Designing a nanobody against a bacterial Smr domain-containing protein

The target is a bacterial Smr domain-containing protein, with this sequence: MMQIDLHGYHPAEIVFNGTLAKILQQAWEMGEDKLTLIHGHGRNRGISPGFVNTNTGYFGLCIRQALRHDQSLRQWIKYTTLDCWNMGSTSIKLKANPAPTRKKFDCL

The starting nanobody, numbered sequentially rather than by an antibody scheme, is: EVQLVESGGGLVQAGGSLRLFCAASGFTSDDYFSAWLRQAPGKRREWVALIVPDGTTFYADSVKDRFTISRDNAKNTVSLQMNSLKPEDTAIYFCARLDPTYGYLWGQGTQVTVSS

Predicted structure:
Amino acid sequence: MMQIDLHGYHPAEIVFNGTLAKILQQAWEMGEDKLTLIHGHGRNRGISPGFVNTNTGYFGLCIRQALRHDQSLRQWIKYTTLDCWNMGSTSIKLKANPAPTRKKFDCL
Amino acid sequence: EVQLVESGGGLVQAGGSLRLFCAASGFTSDDYFSAWLRQAPGKRREWVALIVPDGTTFYADSVKDRFTISRDNAKNTVSLQMNSLKPEDTAIYFCARLDPTYGYLWGQGTQVTVSS
């Protein structure tokens, strides 16, 4: 199981700057079957009712909402496998890649 | 229908100030993540500022203490106050929003040119 530690990055770097898509793409190209993103619990000062999977800080929430809503990310993931139980991380299974083409994770 | 529209870009001399606006149309929402990003010619798009649903703000190191992101929920706008502008701030500026209902929304961009 592949784990990516996102501590030390700003949420905008990961969620708005195209990096989350690159992380998923590279993990899929490497043939990984599951990915865990470690984003920490962070500060959380109440969240309005429109959000889901809110047992986390704003970094985790931002990641979870991107995975929920961004159809371009769906090409690499099995979204129904999203695991939000841990407040400091988010896990998800990737779609099968029968012919992995990448040996090195280097988008971070 | 639902879209973000940037405005307020233009030409300004180094050391000057400019305020960008990002208006959402077709709906109103009080709970979203909103970001400003910029792309200079020949460079990758980079984030500039982020405001999260509770109003907490974050800035790229290159603009910290010079730029301020703010939100006016009554007008459904997010703005970026840019002070002490430098030629290296020249770029197309994009606003983006991650909304709990609509997901990612992006504006078309507004040009900011800082001359010496």

All structures and binding effects described here are computed predictions, and none has been measured.

The first trial makes Y104F in the binder's CDR3. Tyr104 lies against the target's Val15, Phe16, Ala66 and Asp70 and hydrogen-bonds to the backbone of Val15. The modelled interaction stays about the same, and the starting sequence remains the working design. Phenylalanine gives up the hydrogen bond but keeps all four packing partners, which suggests that the ring matters more than its hydroxyl.

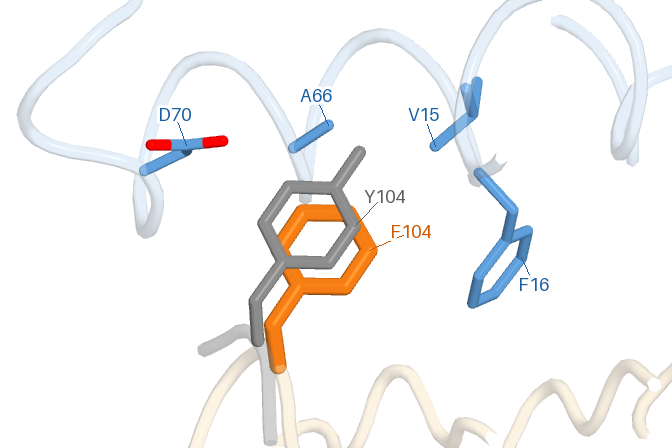
Y104F beside the target's Val15, Phe16, Ala66 and Asp70, with the old side chain in gray, the new one in orange and target residues in blue. Dashes in these pictures mark polar contacts in a single prediction; some don't hold up in repeat predictions, and the text doesn't count them.

In CDR1, Y32L replaces a tyrosine that only grazes the target's Phe51. The modelled interaction gets weaker, so Tyr32 stays. Leucine finds no lasting partner, and the binder's Asp31 leaves the target's Ser48, although the binder's Trp106 picks up the target's Phe16. The tyrosine may work indirectly, by supporting the shape of its loop.

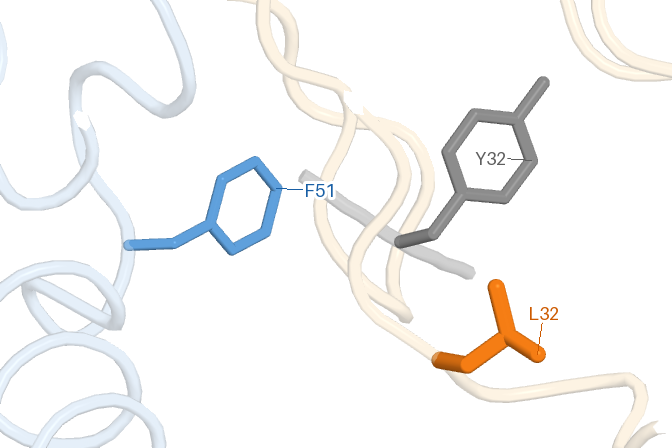
Y32L with the target's Phe51.

G103Q adds a side chain in CDR3, where glycine makes only faint contact with the target's His69. This weakens the modelled interaction greatly and is dropped. No reliable pose emerges, so there are no new contacts to interpret. Glycine may allow a backbone turn or a close fit that glutamine cannot match.

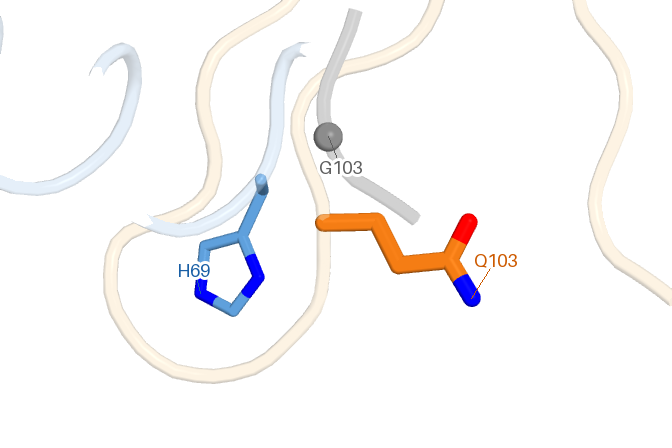
G103Q with the target's His69.

Also in CDR3, P100D replaces a proline that rests on the target's Gly50 and Phe51 and makes a backbone hydrogen bond to its His69. The result is a weaker modelled interaction, and proline is retained. Aspartate preserves the hydrogen bond but loses both packing contacts. Among other shifts, the binder's Phe33 leaves the target's Phe51, and the binder's Pro53 leaves the target's Tyr58. A rigid, nonpolar ring probably suits this surface better than a carboxylate that prefers water.

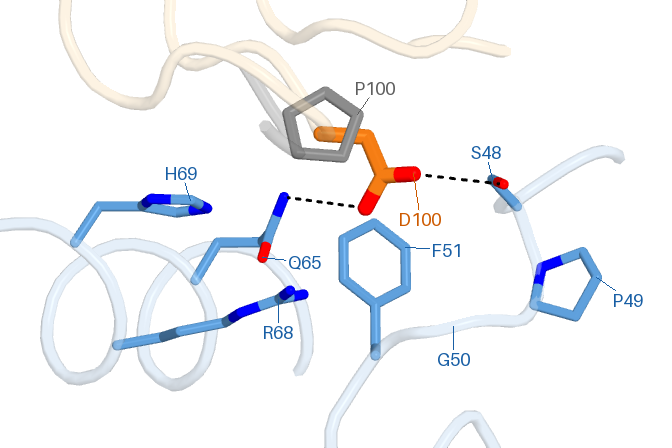
P100D with target residues including Gly50, Phe51 and His69.

F58S changes a CDR2 phenylalanine that just brushes the target's His10 and Arg43. The modelled interaction gets stronger, and this variant becomes the working design. Serine both packs against His10 and hydrogen-bonds to it. Meanwhile, the target's Phe16 gains the binder's Trp106 as a partner and loses the binder's Phe33. A small hydroxyl side chain seems to fit this polar spot better than a bulky, little-used ring.

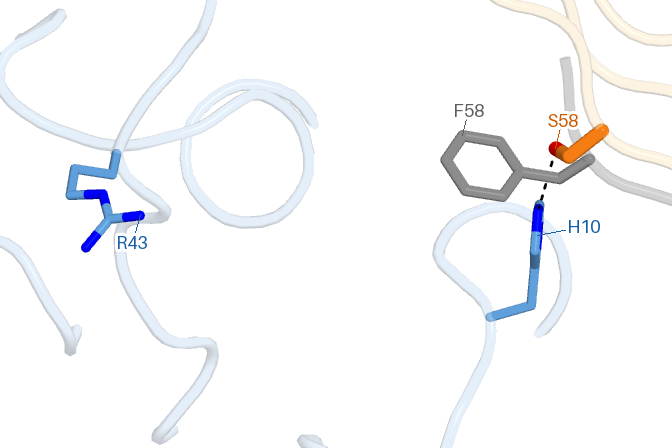
F58S with the target's His10 and Arg43.

Y104H returns to the binder tyrosine that touches the target's Val15, Phe16, Ala66 and Asp70. With histidine the modelled interaction weakens, so the working design keeps Tyr104. The new ring reaches only Phe16 and Asp70, the hydrogen bond to Val15 disappears, and the binder's Leu98 loses Ala66. Since phenylalanine does without that bond, the likelier cost is that a smaller, more polar ring covers the nonpolar patch poorly.

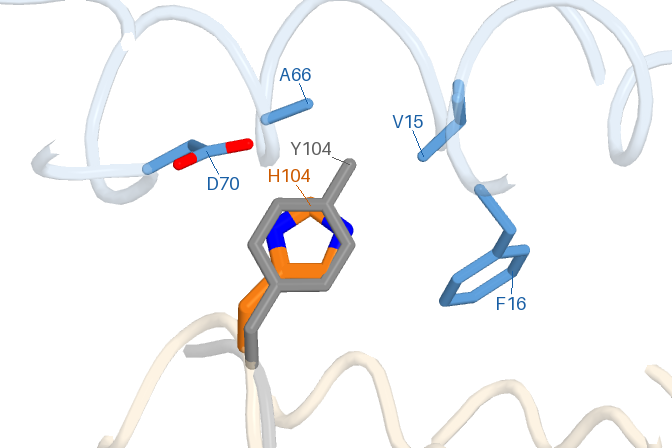
Y104H with the target's Val15, Phe16, Ala66 and Asp70.

G103R puts a long, positively charged side chain on the CDR3 glycine that skims the target's His69. The modelled interaction becomes much weaker, and the substitution is discarded. Arginine holds no stable contact, while the binder's Leu98 and Tyr104 lose their packing on the target's Ala66 and Val15, respectively. Taken with the glutamine result, this suggests that a large side chain here disturbs how the loop presents its other residues.

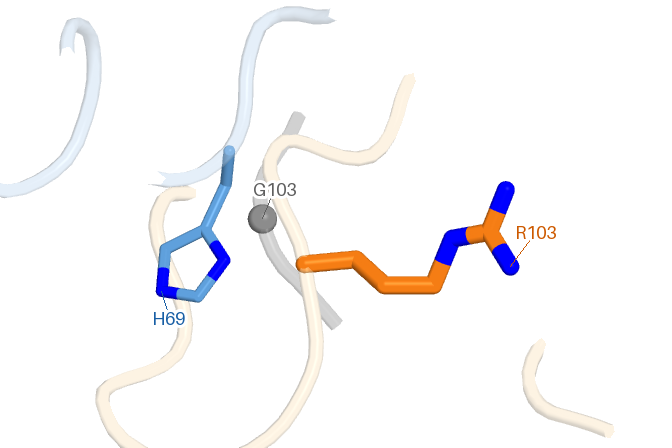
G103R with the target's His69.

Y104R introduces a positive charge where the binder's tyrosine meets the target's Asp70, Val15, Phe16 and Ala66. A weaker modelled interaction follows, leaving the working design unchanged. Arginine forms a salt bridge with Asp70, keeps the hydrogen bond to Val15 and still touches Phe16. However, it does not pack on Val15 or Ala66, and the binder's Leu98 also loses Ala66. The charge pair apparently cannot repay the lost nonpolar contact.

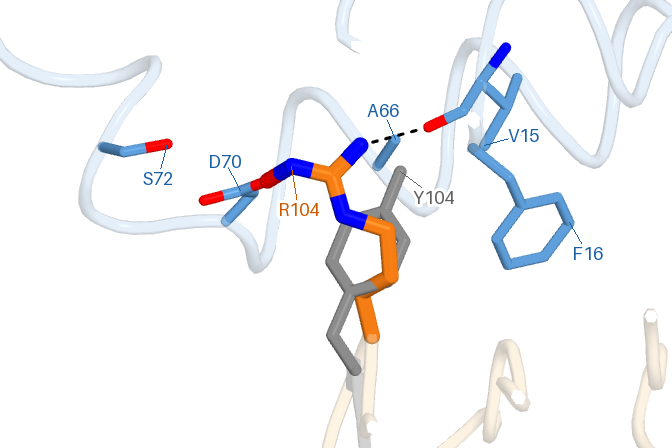
Y104R with target residues including Val15, Phe16, Ala66 and Asp70.

R97S shortens a CDR3 arginine that has only marginal contact with the target's Phe16. The modelled interaction gets weaker, and Arg97 is kept. Serine touches Phe16 just as lightly, so the contacts do not explain the difference. The arginine might help organize the loop from within the binder.

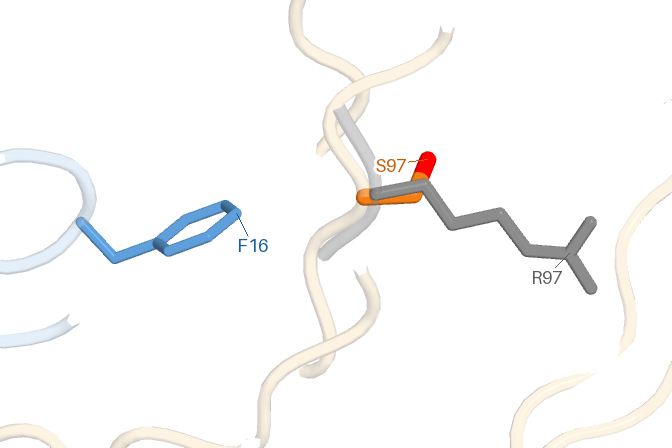
R97S with the target's Phe16.

Next door, L98F enlarges a leucine that sits among the target's Phe16, Cys62, Gln65 and Ala66. The modelled interaction weakens sharply, so leucine stays. The variant has no dependable pose. A plausible reading is that leucine already fills the available space and a broad, rigid ring cannot fit.

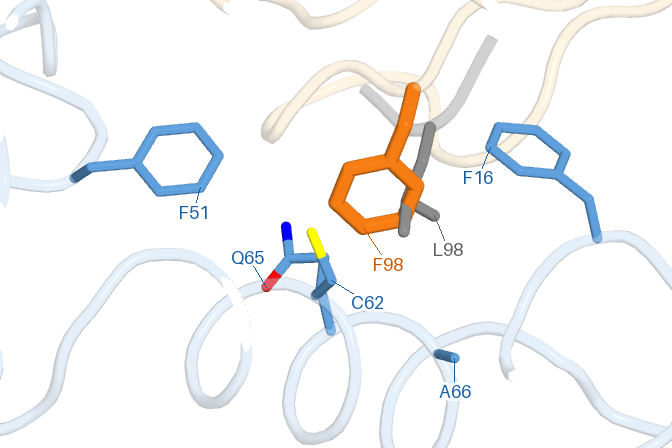
L98F with the target's Phe16, Phe51, Cys62, Gln65 and Ala66.

L50F makes the same chemical change in CDR2, at a leucine that in the working design packs only on the target's His10. Here the modelled interaction strengthens, and Phe50 joins Ser58 in the working design. The ring keeps His10 and also reaches the target's Pro11, Ala12, Phe16 and Cys62. It probably fills a largely nonpolar space that leucine leaves partly empty. The contrast with position 98 suggests that extra bulk pays only where there is room for it.

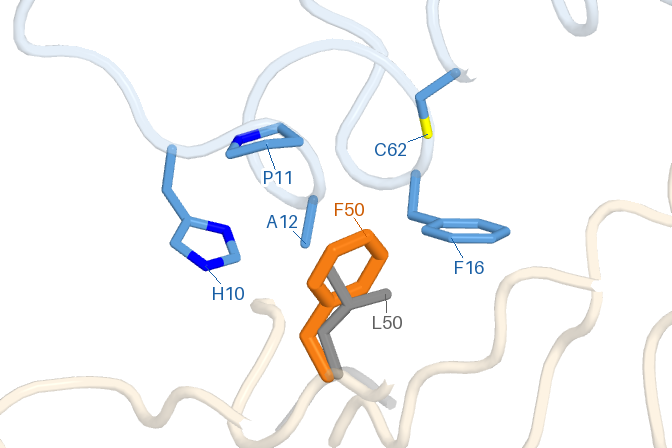
L50F with the target's His10, Pro11, Ala12, Phe16 and Cys62.

D31S removes a negative charge from CDR1, where aspartate lies against the target's Ser48 and Phe51. The outcome is a stronger modelled interaction, and Ser31 is carried forward as well. Serine packs on the target's Pro49 instead, and the binder's Pro53 gains contact with Phe51. The aspartate has no salt bridge to offset its partial burial, so a small neutral residue may sit more easily against this uncharged stretch of loop.

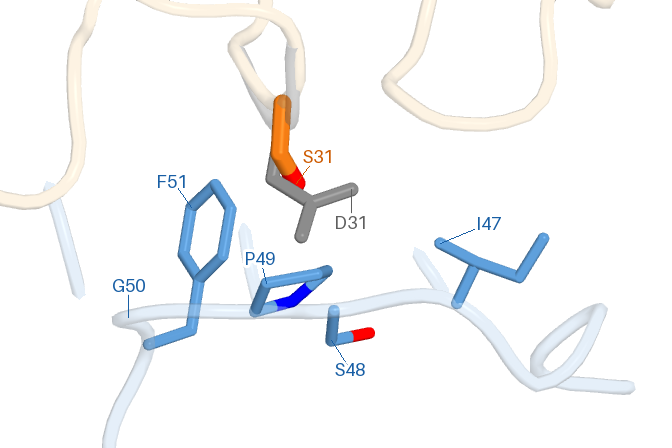
D31S with the target's loop from Ile47 to Phe51.

F33V trims a CDR1 phenylalanine that touches the target's Phe51, Tyr58, Leu61 and Cys62. The modelled interaction gets far weaker, and the substitution is set aside. Valine reaches only the target's Phe16 and Cys62. The binder's Phe50, Pro53 and Pro100 also lose the target's Cys62, Phe51 and Gly50, respectively. Being hydrophobic is apparently not enough here: the full ring seems needed to span the site and steady its neighbours.

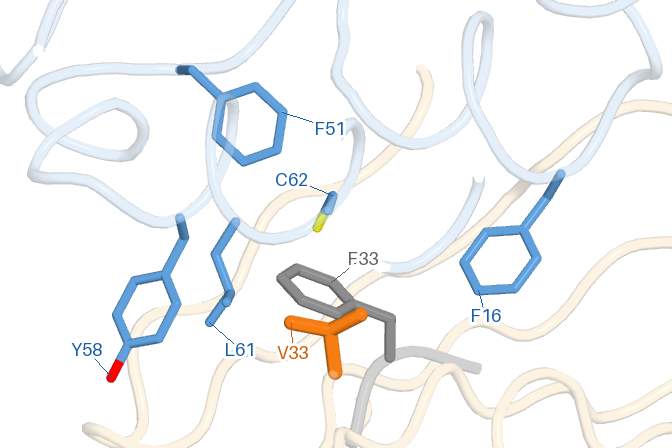
F33V with the target's Phe16, Phe51, Tyr58, Leu61 and Cys62.

F33A cuts the same binder ring, with its contacts to the target's Phe51, Tyr58, Leu61 and Cys62, down to a methyl group. Again the modelled interaction is much weaker, and Phe33 remains. Alanine hardly reaches the target's Phe16, Phe51 and Cys62, while the binder's Phe50 loses Cys62 and its Pro100 loses Phe51. Both smaller residues probably leave a gap in a hydrophobic cluster.

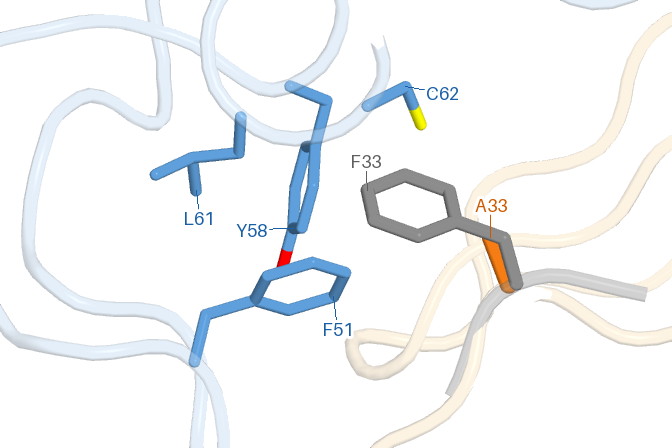
F33A with the target's Phe51, Tyr58, Leu61 and Cys62.

Y104W enlarges the binder's Tyr104, which by now touches the target's His69 as well as Val15, Phe16, Ala66 and Asp70. The modelled interaction weakens, and tyrosine is retained. Tryptophan keeps only Phe16 and lacks the hydrogen bond to Val15. Other contacts rearrange: the binder's Asp54 gains a salt bridge to the target's Arg43, for example, while the binder's Phe33 and Phe50 lose the target's Phe51 and Cys62. Across the variants at this position, a single six-membered ring appears to fit best.

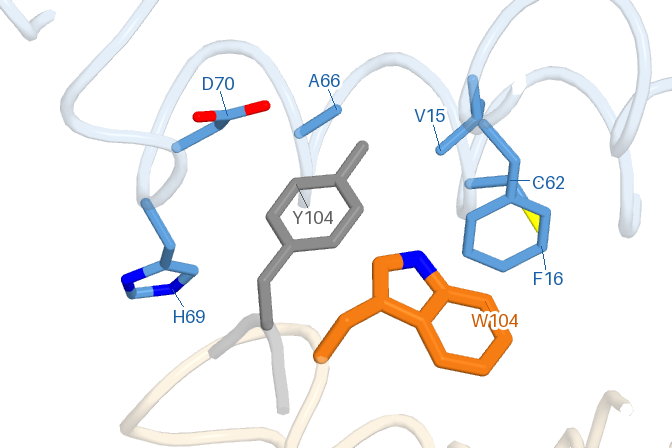
Y104W with the target's Val15, Phe16, Cys62, Ala66, His69 and Asp70.

Y32I places a beta-branched residue at the CDR1 tyrosine that lightly touches the target's Phe51. This makes the modelled interaction far weaker, so the working design is unchanged. Isoleucine packs on the target's Gln65 and His69, but in a shifted pose. The binder's Phe33 abandons the target's Phe51, Tyr58 and Leu61 for Val15 and Phe16. As with leucine, removing the tyrosine may unsettle CDR1, here enough to displace an important neighbour.

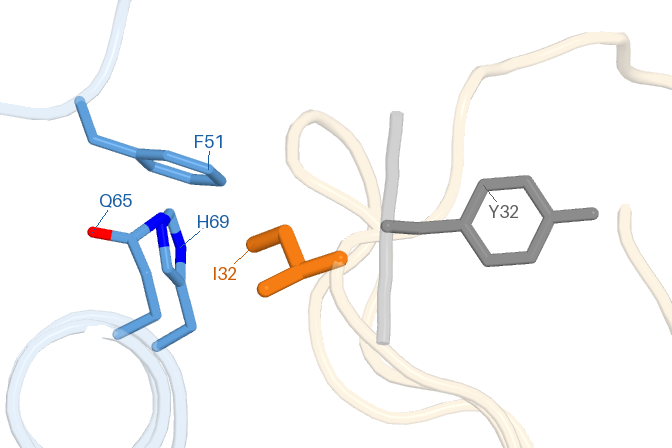
Y32I with the target's Phe51, Gln65 and His69.

D99F exchanges a CDR3 aspartate, in slight contact with the target's Gln65 and His69, for an aromatic residue. The modelled interaction gets much weaker, and Asp99 stays. The new residue makes a backbone hydrogen bond to Gln65, but its ring finds nothing to pack on. These contacts do not account for so large a loss; the aspartate may help hold CDR3 in shape.

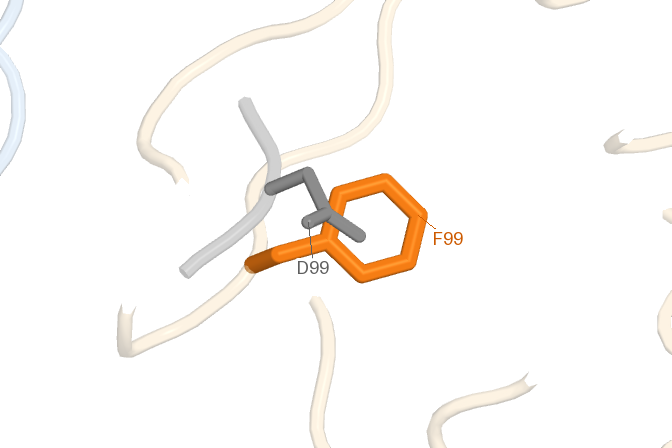
D99F, with no target residue near enough to be drawn.

The best design overall combines F58S, L50F and D31S, and its modelled interaction is far stronger than that of the starting nanobody, with a confidently predicted interface. Its sequence is: EVQLVESGGGLVQAGGSLRLFCAASGFTSDSYFSAWLRQAPGKRREWVAFIVPDGTTSYADSVKDRFTISRDNAKNTVSLQMNSLKPEDTAIYFCARLDPTYGYLWGQGTQVTVSS

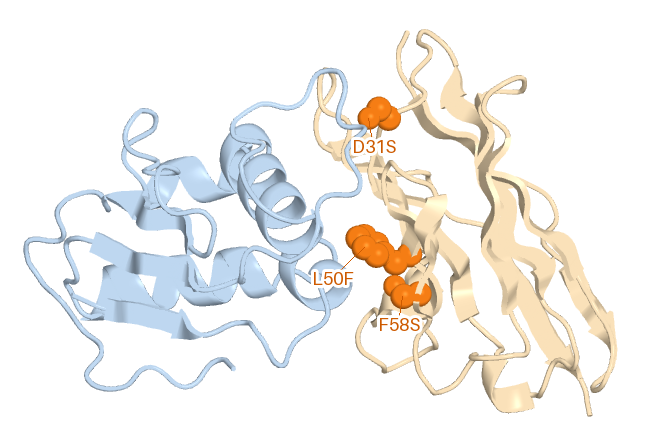
The whole final complex, with the target in pale blue, the binder in pale orange and the side chains that differ from the start as orange spheres.

For this target, the predictions favor close-fitting nonpolar side chains at the heart of the interface. The target's Phe16 is surrounded by the binder's Ala35, Leu37, Phe50, Ala96, Leu98, Tyr104 and Trp106, while the binder's Phe33 covers the target's Phe51, Tyr58, Leu61 and Cys62. Among the residues tried, the preferences are phenylalanine at binder positions 33 and 50, leucine at 98, proline at 100, and tyrosine or phenylalanine at 104. Small, neutral serines are favored at binder position 31, against the target's Pro49, and at 58, where a hydrogen bond reaches the target's His10.

The predictions argue against shrinking the binder's Phe33, enlarging its Leu98 or Tyr104, and trading packing for charge at 100 or 104. They also favor keeping the binder's Tyr32, Arg97, Asp99 and Gly103. These four hardly touch the target, yet every replacement tried weakens the modelled interaction, perhaps because they shape the loops that make the contacts.